Interviewer: One lysine on a target loop meets both chains of this antibody Fv. The target is a BON domain-containing protein from Rhodocyclales.

Target sequence: MEQVSQNPMDLPAAEAAKLVKRLVPAVDKDGKPTGKDEEVAVKAAEVFANRVRGDVLTVVTIDGQKLTGRVPPAKAEK

Starting antibody, numbered sequentially along each chain: VH: EVQLVESGGGLVQPGGSLRLSCAASGFSIIRYLMHWVRQAPGKGLEWVGLIILLKGETIYDPKFQDRATISADNSKNTAYLQMNSLRAEDTAVYYCARFSYSEPDYWGQGTLVTVSS VL: DIQMTQSPSSLSASVGDRVTITCRASRDIDNSLNWYQQKPGKAPKVLIYYAKRLTEGVPSRFSGSGSGTDYTLTISSLQPEDFATYYCLQDYDERATFGQGTKVEIK

Here is the predicted structure of the unmutated complex.
């Protein structure tokens, strides 16, 4: 009765990739950093592992970065 | 400094096979996606496939799926493209490339494969 | 599979002209688009990655714009060394797809 889900849920790599972004330094038209950040997409191919705990998704990339995102509400189902 | 050097091109007869090498230096291929791209003379760029060494996965354009094999040897920091059942239309310069989604990609200078009787 | 439609296939322009080249993806690729320059006998050179990030060392007359399915490479003032063939590449999903290429010729 007490056994709530003990195992982290993972998503298919393509779905996980859509739920996270990297922050990288924004660049101006000369390629120089502007001092601001911008978001860049994460690709399915670079997702090494992912884990869902509650509504928080954690993604580890093949280059070793750890990224965080949110899983859509339960209406998105399953 | 990042470098990619393709080798193994040359003249091959129709129906034959080849194995191309992509020797990398200045980075470890295990941390990247290693792609193969080709270009027939006078034509555009055509993606062949990739290997994700850390995941043990390969992905191909469907037109090459049944006759191309991409592999890698991490101890030699080298990726490979094996192609079988070669035809005249496989004549192309073959490039390898290192891709990363947070950095610009890097390309080798290519190796020419000529399929001719 | 994501198809890329690049246009025009060729164009003629004079030094100093503003040149635009477009790529349209068959579906939203979330800025996962690179632009390459290729000169005869040479490997492609990445100019712009992630739709609008200029690669270090590439002249600022090159810029990328767009979002969703529609992307544009602009050369604000064409120089003699810019006569080349240009390609876009989408790498949004597992398989990459090149546009057909645009040859930029001197008028």
């Amino acid at each position: 009765m007490e056994q709530v889900s003990q195992n982290p849920m993972d998503l298919p790599a393509a779905e996980a990739a859509k739920l996270v972004k990297r922050l990288v330094p924004a660049v101006d038209k000369d390629g120089k950093p502007t001092g601001k950040d911008e978001e860049v997409a994460v690709k399915a191919a670079e997702v090494f592992a992912n884990r869902v705990r509650g509504d928080v998704l954690t993604v580890v990339t093949i280059d070793g970065q750890k990224l965080t995102g949110r899983v859509p509400p339960a209406k998105a189902e399953k | 400094e990042v470098q990619l050097v393709e080798s193994g091109g040359g003249l091959v007869q129709p129906g034959g096979s080849l194995r191309l090498s992509c020797a990398a230096s200045g980075f470890s291929i295990i941390r990247y996606l290693m792609h193969w791209v080709r270009q027939a003379p006078g034509k555009g760029l055509e993606w062949v496939g990739l290997i994700i060494l850390l995941k043990g996965e390969t992905i191909y354009d469907p037109k090459f799926q049944d006759r191309a094999t991409i592999s890698a040897d991490n101890s030699k920091n080298t990726a490979y493209l094996q192609m079988n059942s070669l035809r005249a239309e496989d004549t192309a310069v073959y490039y390898c490339a290192r891709f990363s989604y947070s950095e610009p990609d890097y390309w080798g200078q290519g190796t020419l494969v000529t399929v001719s009787s | 599979d994501i198809q890329m439609t690049q246009s025009p296939s060729s164009l003629s322009a004079s030094v100093g002209d503003r040149v635009t080249i477009t790529c349209r993806a068959s579906r939203d690729i979330d800025n996962s688009l690179n632009w390459y320059q290729q000169k005869p006998g040479k490997a492609p050179k990445v100019l712009i990655y992630y739709a609008k990030r200029l690669t270090e060392g590439v002249p600022s007359r090159f810029s990328g714009s767009g979002s969703g399915t529609d992307y544009t490479l602009t050369i604000s003032s064409l120089q003699p060394e810019d006569f080349a063939t240009y390609y876009c590449l989408q790498d949004y999903d597992e398989r990459a797809t090149f546009g057909q290429g645009t040859k930029v010729e001197i008028k």

Designer: That lysine is K43, which forms a salt bridge with light-chain D91. Every structure and every change in binding here is computed, not measured.

Interviewer: What about four light-chain mutations: D to N at position 30, R to G at 53, L to I at 54 and Y to E at 92?

Designer: Predicted binding is reduced, with no reliable placement on the target. The salt bridges from light-chain D30 to target K21 and light-chain R53 to target E38 become impossible, but no single mutation can be blamed.

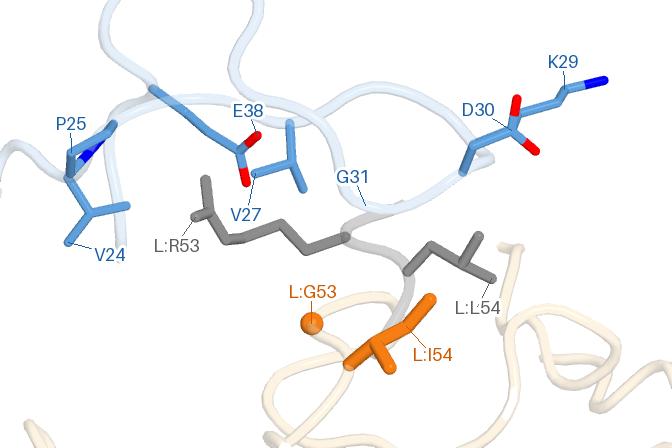
Light-chain R to G at 53 and L to I at 54 near target V27, D30 and E38, with old side chains gray, new ones orange and target residues blue. Each close-up shows one of several predicted models, with close polar atoms joined by dashes; only those that persist from model to model count as bonds in the text.

Interviewer: And light-chain R to N at position 53 alone?

Designer: It is predicted to be harmful, leaving the arrangement uncertain. This CDR-L2 arginine lies against target V24 and V27, hydrogen-bonds to the P25 backbone and pairs with E38. Asparagine probably lacks the necessary reach and charge.

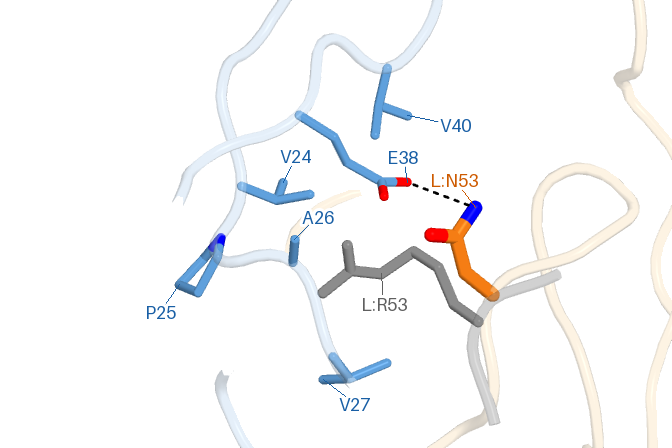
Light-chain R to N at 53, beside target V24, P25, V27 and E38.

Interviewer: Heavy-chain Y to N at position 101?

Designer: Predicted binding is greatly improved, making this the running best. In CDR-H3, tyrosine rests on target K43 and E46. Asparagine instead meets V40 and hydrogen-bonds to the A41 backbone, suggesting that a compact polar group fits this loop better than a ring.

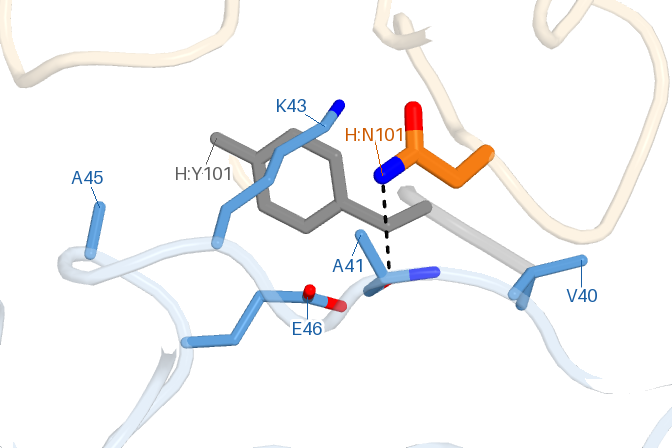
Heavy-chain Y to N at 101, with target V40, A41, K43 and E46.

Interviewer: Heavy-chain R to S at position 31?

Designer: Predicted binding is essentially unchanged, so the running best stands. Serine keeps CDR-H1 against target D63 but loses the hydrogen bond to the I62 backbone, which apparently matters little.

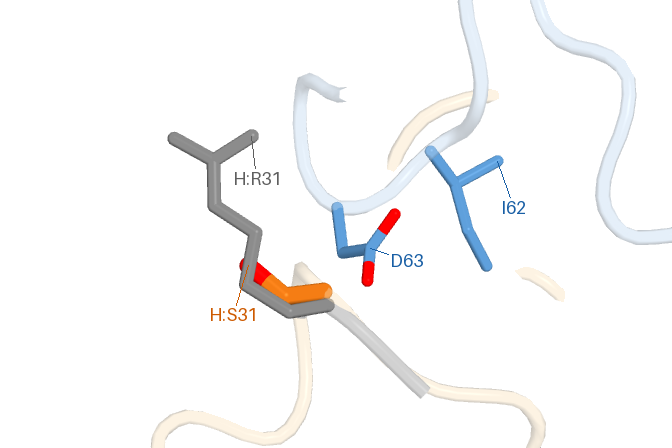
Heavy-chain R to S at 31, near target I62 and D63.

Interviewer: Take heavy-chain S to K at position 100 and S to L at 102, with light-chain R to L at 53 and E to Y at 56.

Designer: That candidate comes out far behind in the prediction. The new lysine pairs with target D63, heavy-chain L102 reaches target R22, and light-chain K52 takes up target E38. However, the arginine's bonds disappear and heavy-chain N101 leaves target V40. Those losses may outweigh the gains.

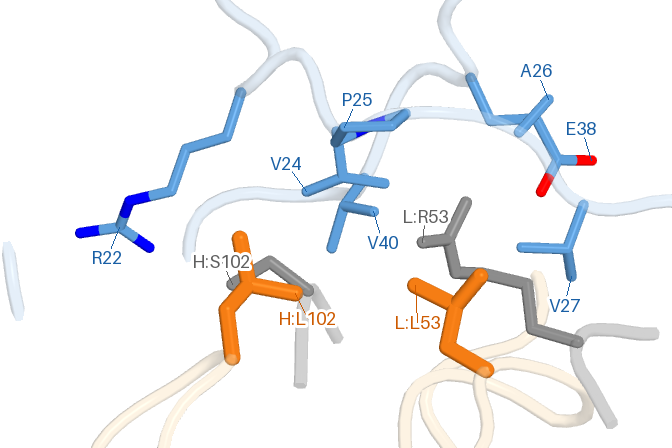
Light-chain R to L at 53 and heavy-chain S to L at 102, among target R22, V24, P25 and E38.

Interviewer: Heavy-chain N to W at position 101?

Designer: Predicted binding is sharply reduced. Tryptophan sits on target K43 and E46, as tyrosine does, giving up V40 and the bond to A41. Aromatic bulk seems a poor substitute for that backbone interaction.

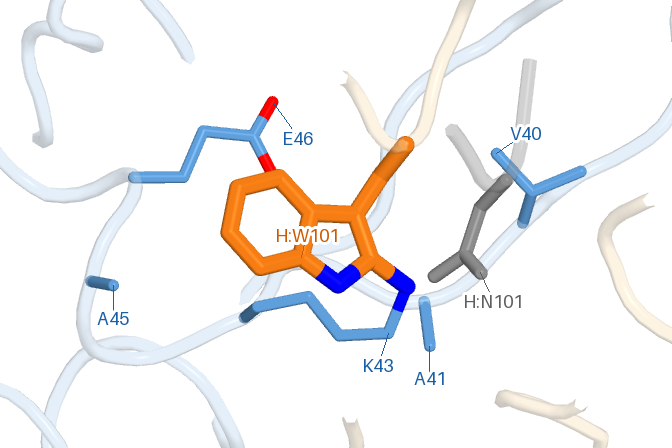
Heavy-chain N to W at 101, with target V40, A41, K43 and E46.

Interviewer: What of light-chain S to R at position 32, Y to F at 50, R to K at 53 and D to M at 91?

Designer: Together they are predicted to be very harmful, and no dependable complex emerges. Phenylalanine lacks the hydroxyl for bonding to target A41, and methionine cannot form a salt bridge with target K43. Either could contribute.

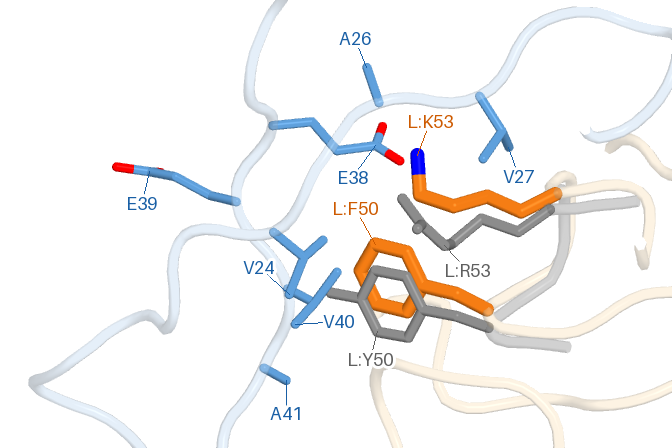
Light-chain R to K at 53 and Y to F at 50, laid onto the earlier design's pose near target V27, E38, V40 and A41.

Interviewer: Heavy-chain L to F at position 33?

Designer: It falls far behind in the prediction. The CDR-H1 ring keeps leucine's contacts with target A45 and I62 and adds E46, while heavy-chain K55 gains a backbone bond to A45. But heavy-chain I52 loses A45, and light-chain D91 no longer packs against target K43. The larger residue may disturb its neighbours.

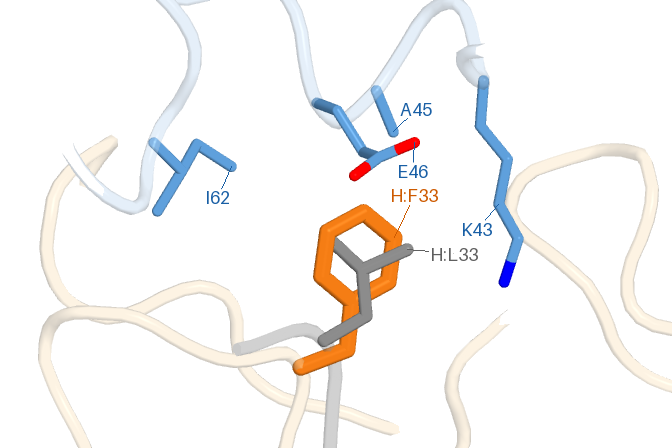
Heavy-chain L to F at 33, beside target A45, E46 and I62.

Interviewer: Suppose heavy-chain F to Y at position 99 joins light-chain Y to N at 50, R to N at 53 and L to P at 54?

Designer: Predicted binding is much reduced, with no trustworthy pose. Three CDR-L2 residues that hold the target around P25, D30 and V40 change at once. The arginine mutation is already unfavorable alone, though the others may add to it.

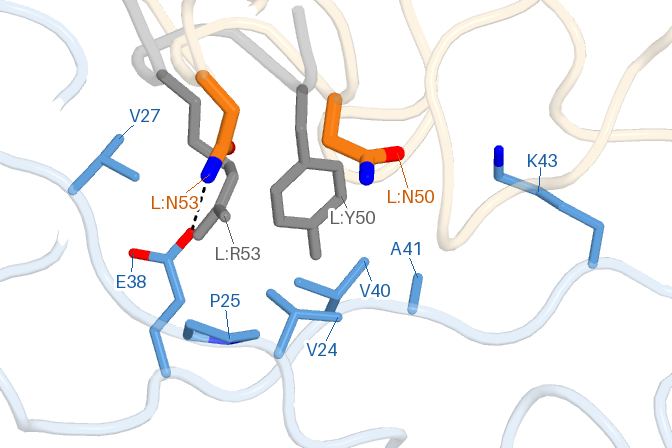
Light-chain R to N at 53 and Y to N at 50, near target P25, E38, V40 and A41.

Interviewer: How about heavy-chain R to S at position 31, L to A at 54 and S to A at 102, plus light-chain S to F at 32?

Designer: This candidate comes out ahead in the prediction and becomes the running best, with all four carried forward. In CDR-L1, phenylalanine covers target A41 and K43, where serine only grazes A41. Light-chain E56 gains target K32, and backbone hydrogen bonds appear between light-chain D91 and target K43, and heavy-chain K55 and target A44.

There are losses too. Heavy-chain A54 keeps target I62 but not F48, heavy-chain A102 only brushes target V24, heavy-chain L33 leaves target I62, and the salt bridge to target K21 goes. The added ring might explain the gain, but only the mutation at 31 appears alone, where it is about neutral.

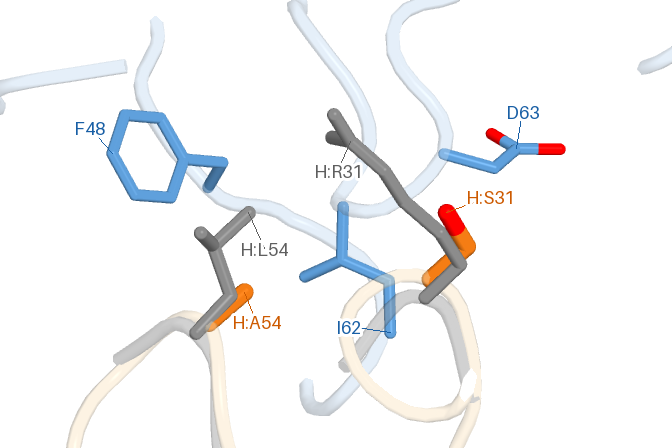
Heavy-chain R to S at 31 and L to A at 54, with target F48, I62 and D63.

Interviewer: Heavy-chain I to L at position 52 and N to F at 101, with light-chain F to L at 32 and Y to A at 50?

Designer: The set is predicted to be strongly harmful, and its placement is unresolved. Both side chains that hydrogen-bond to target A41 are replaced, plausibly loosening the hold on that loop.

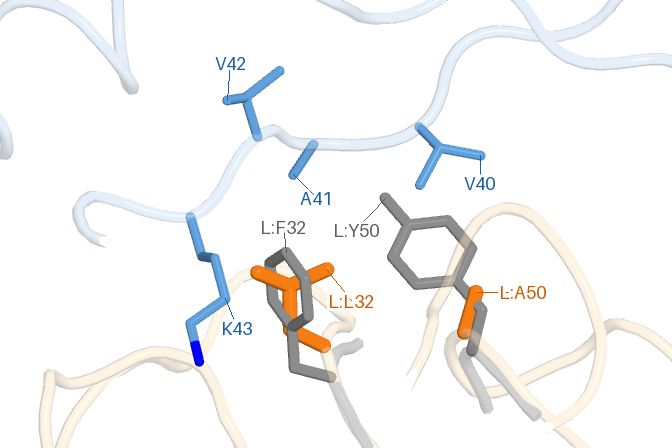
Light-chain F to L at 32 and Y to A at 50, near target V40, A41 and K43.

Interviewer: Heavy-chain I to R at position 30?

Designer: It is predicted to be harmless but no real help, and is not kept. Either residue only skims target I62, so this position looks peripheral.

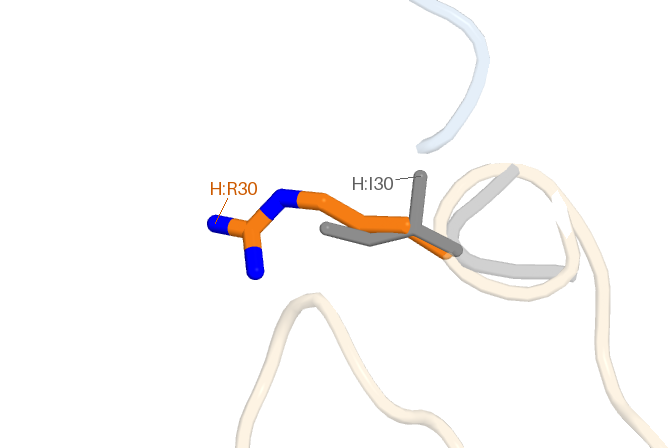
Heavy-chain I to R at 30, with no target residue close enough to draw.

Interviewer: Consider heavy-chain S to D at position 31 and A to M at 54, with light-chain R to W at 53 and E to Y at 56.

Designer: Predicted binding is heavily reduced, without a credible pose. The side chains pairing with target E38 and K32 lose their charges, and the new aspartate could repel target D63. These effects cannot be separated.

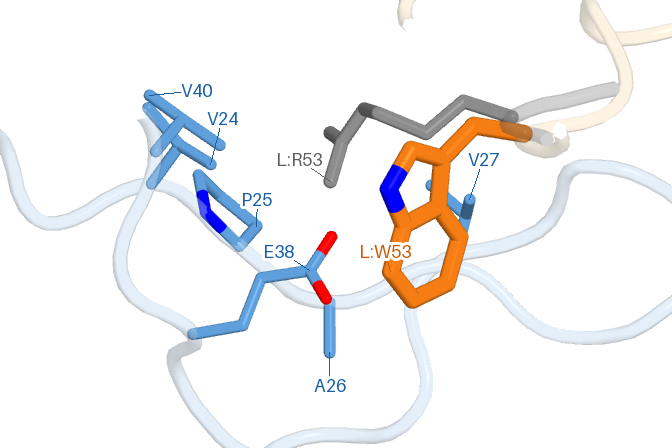
Light-chain R to W at 53, laid onto the earlier design's pose beside target P25, V27 and E38.

Interviewer: Light-chain K to H at position 52?

Designer: It comes out about level in the prediction, so lysine stays. Histidine hydrogen-bonds to target E38, where lysine has no stable contact, and light-chain S60 meets target K29. The contacts don't explain why this brings no gain.

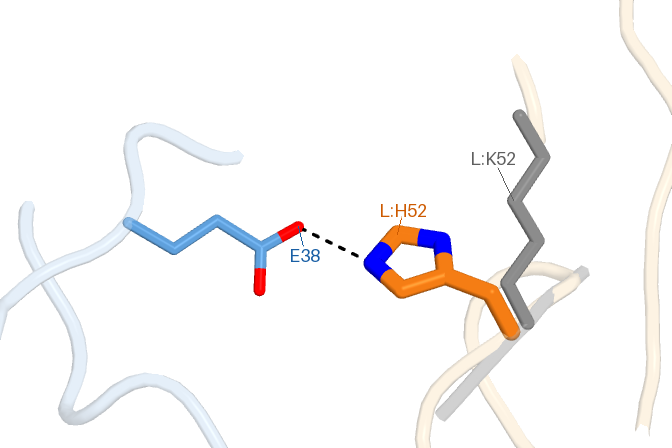
Light-chain K to H at 52, with target E38.

Interviewer: Heavy-chain S to V at position 31 and Y to W at 32, with light-chain Y to F at 50 and T to L at 55?

Designer: This candidate lands far behind in the prediction. Valine adds contact with target I62, while tryptophan and leucine stay marginal. Phenylalanine retains target V40 and A41 but loses the backbone bond, and heavy-chain N101 slips off V40. That suggests the hydroxyl matters, without isolating it.

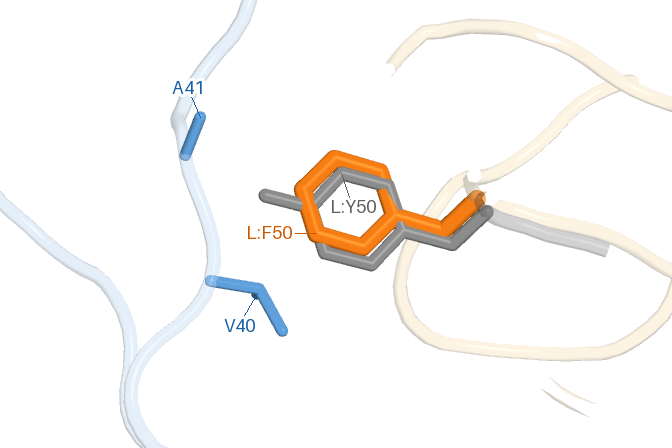
Light-chain Y to F at 50, beside target V40 and A41.

Interviewer: Which design is best overall?

Designer: The one with heavy-chain S31, A54, N101 and A102 and light-chain F32. Its predicted binding is greatly improved over the start, with moderate confidence in the interface.

Its sequence is: VH: EVQLVESGGGLVQPGGSLRLSCAASGFSIISYLMHWVRQAPGKGLEWVGLIILAKGETIYDPKFQDRATISADNSKNTAYLQMNSLRAEDTAVYYCARFSNAEPDYWGQGTLVTVSS VL: DIQMTQSPSSLSASVGDRVTITCRASRDIDNFLNWYQQKPGKAPKVLIYYAKRLTEGVPSRFSGSGSGTDYTLTISSLQPEDFATYYCLQDYDERATFGQGTKVEIK

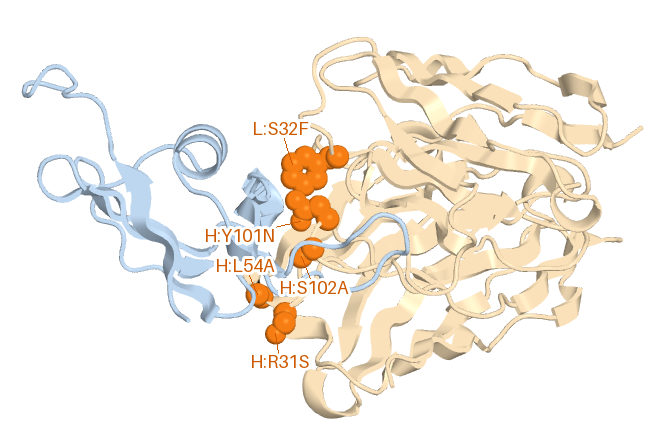
The whole final complex, target pale blue and binder pale orange, with side chains that differ from the start as orange spheres.

Interviewer: What does this target want from a binder?

Designer: The predictions favor a compact polar residue at heavy-chain 101, bonding to the target's A41 backbone, and a long positive one at light-chain 53, spanning target P25 to E38. Leucine-sized packing at heavy-chain 33 suits target A45.

With less direct evidence, they favor light-chain Y50 and F32 against the target's A41 loop, acidic light-chain D91 and E56 opposite target K43 and K32, and heavy-chain I52 and K55 around target A45 and I62. They disfavor aromatic bulk at heavy-chain 33 or 101, and every candidate replacing light-chain R53 or Y50 falls behind.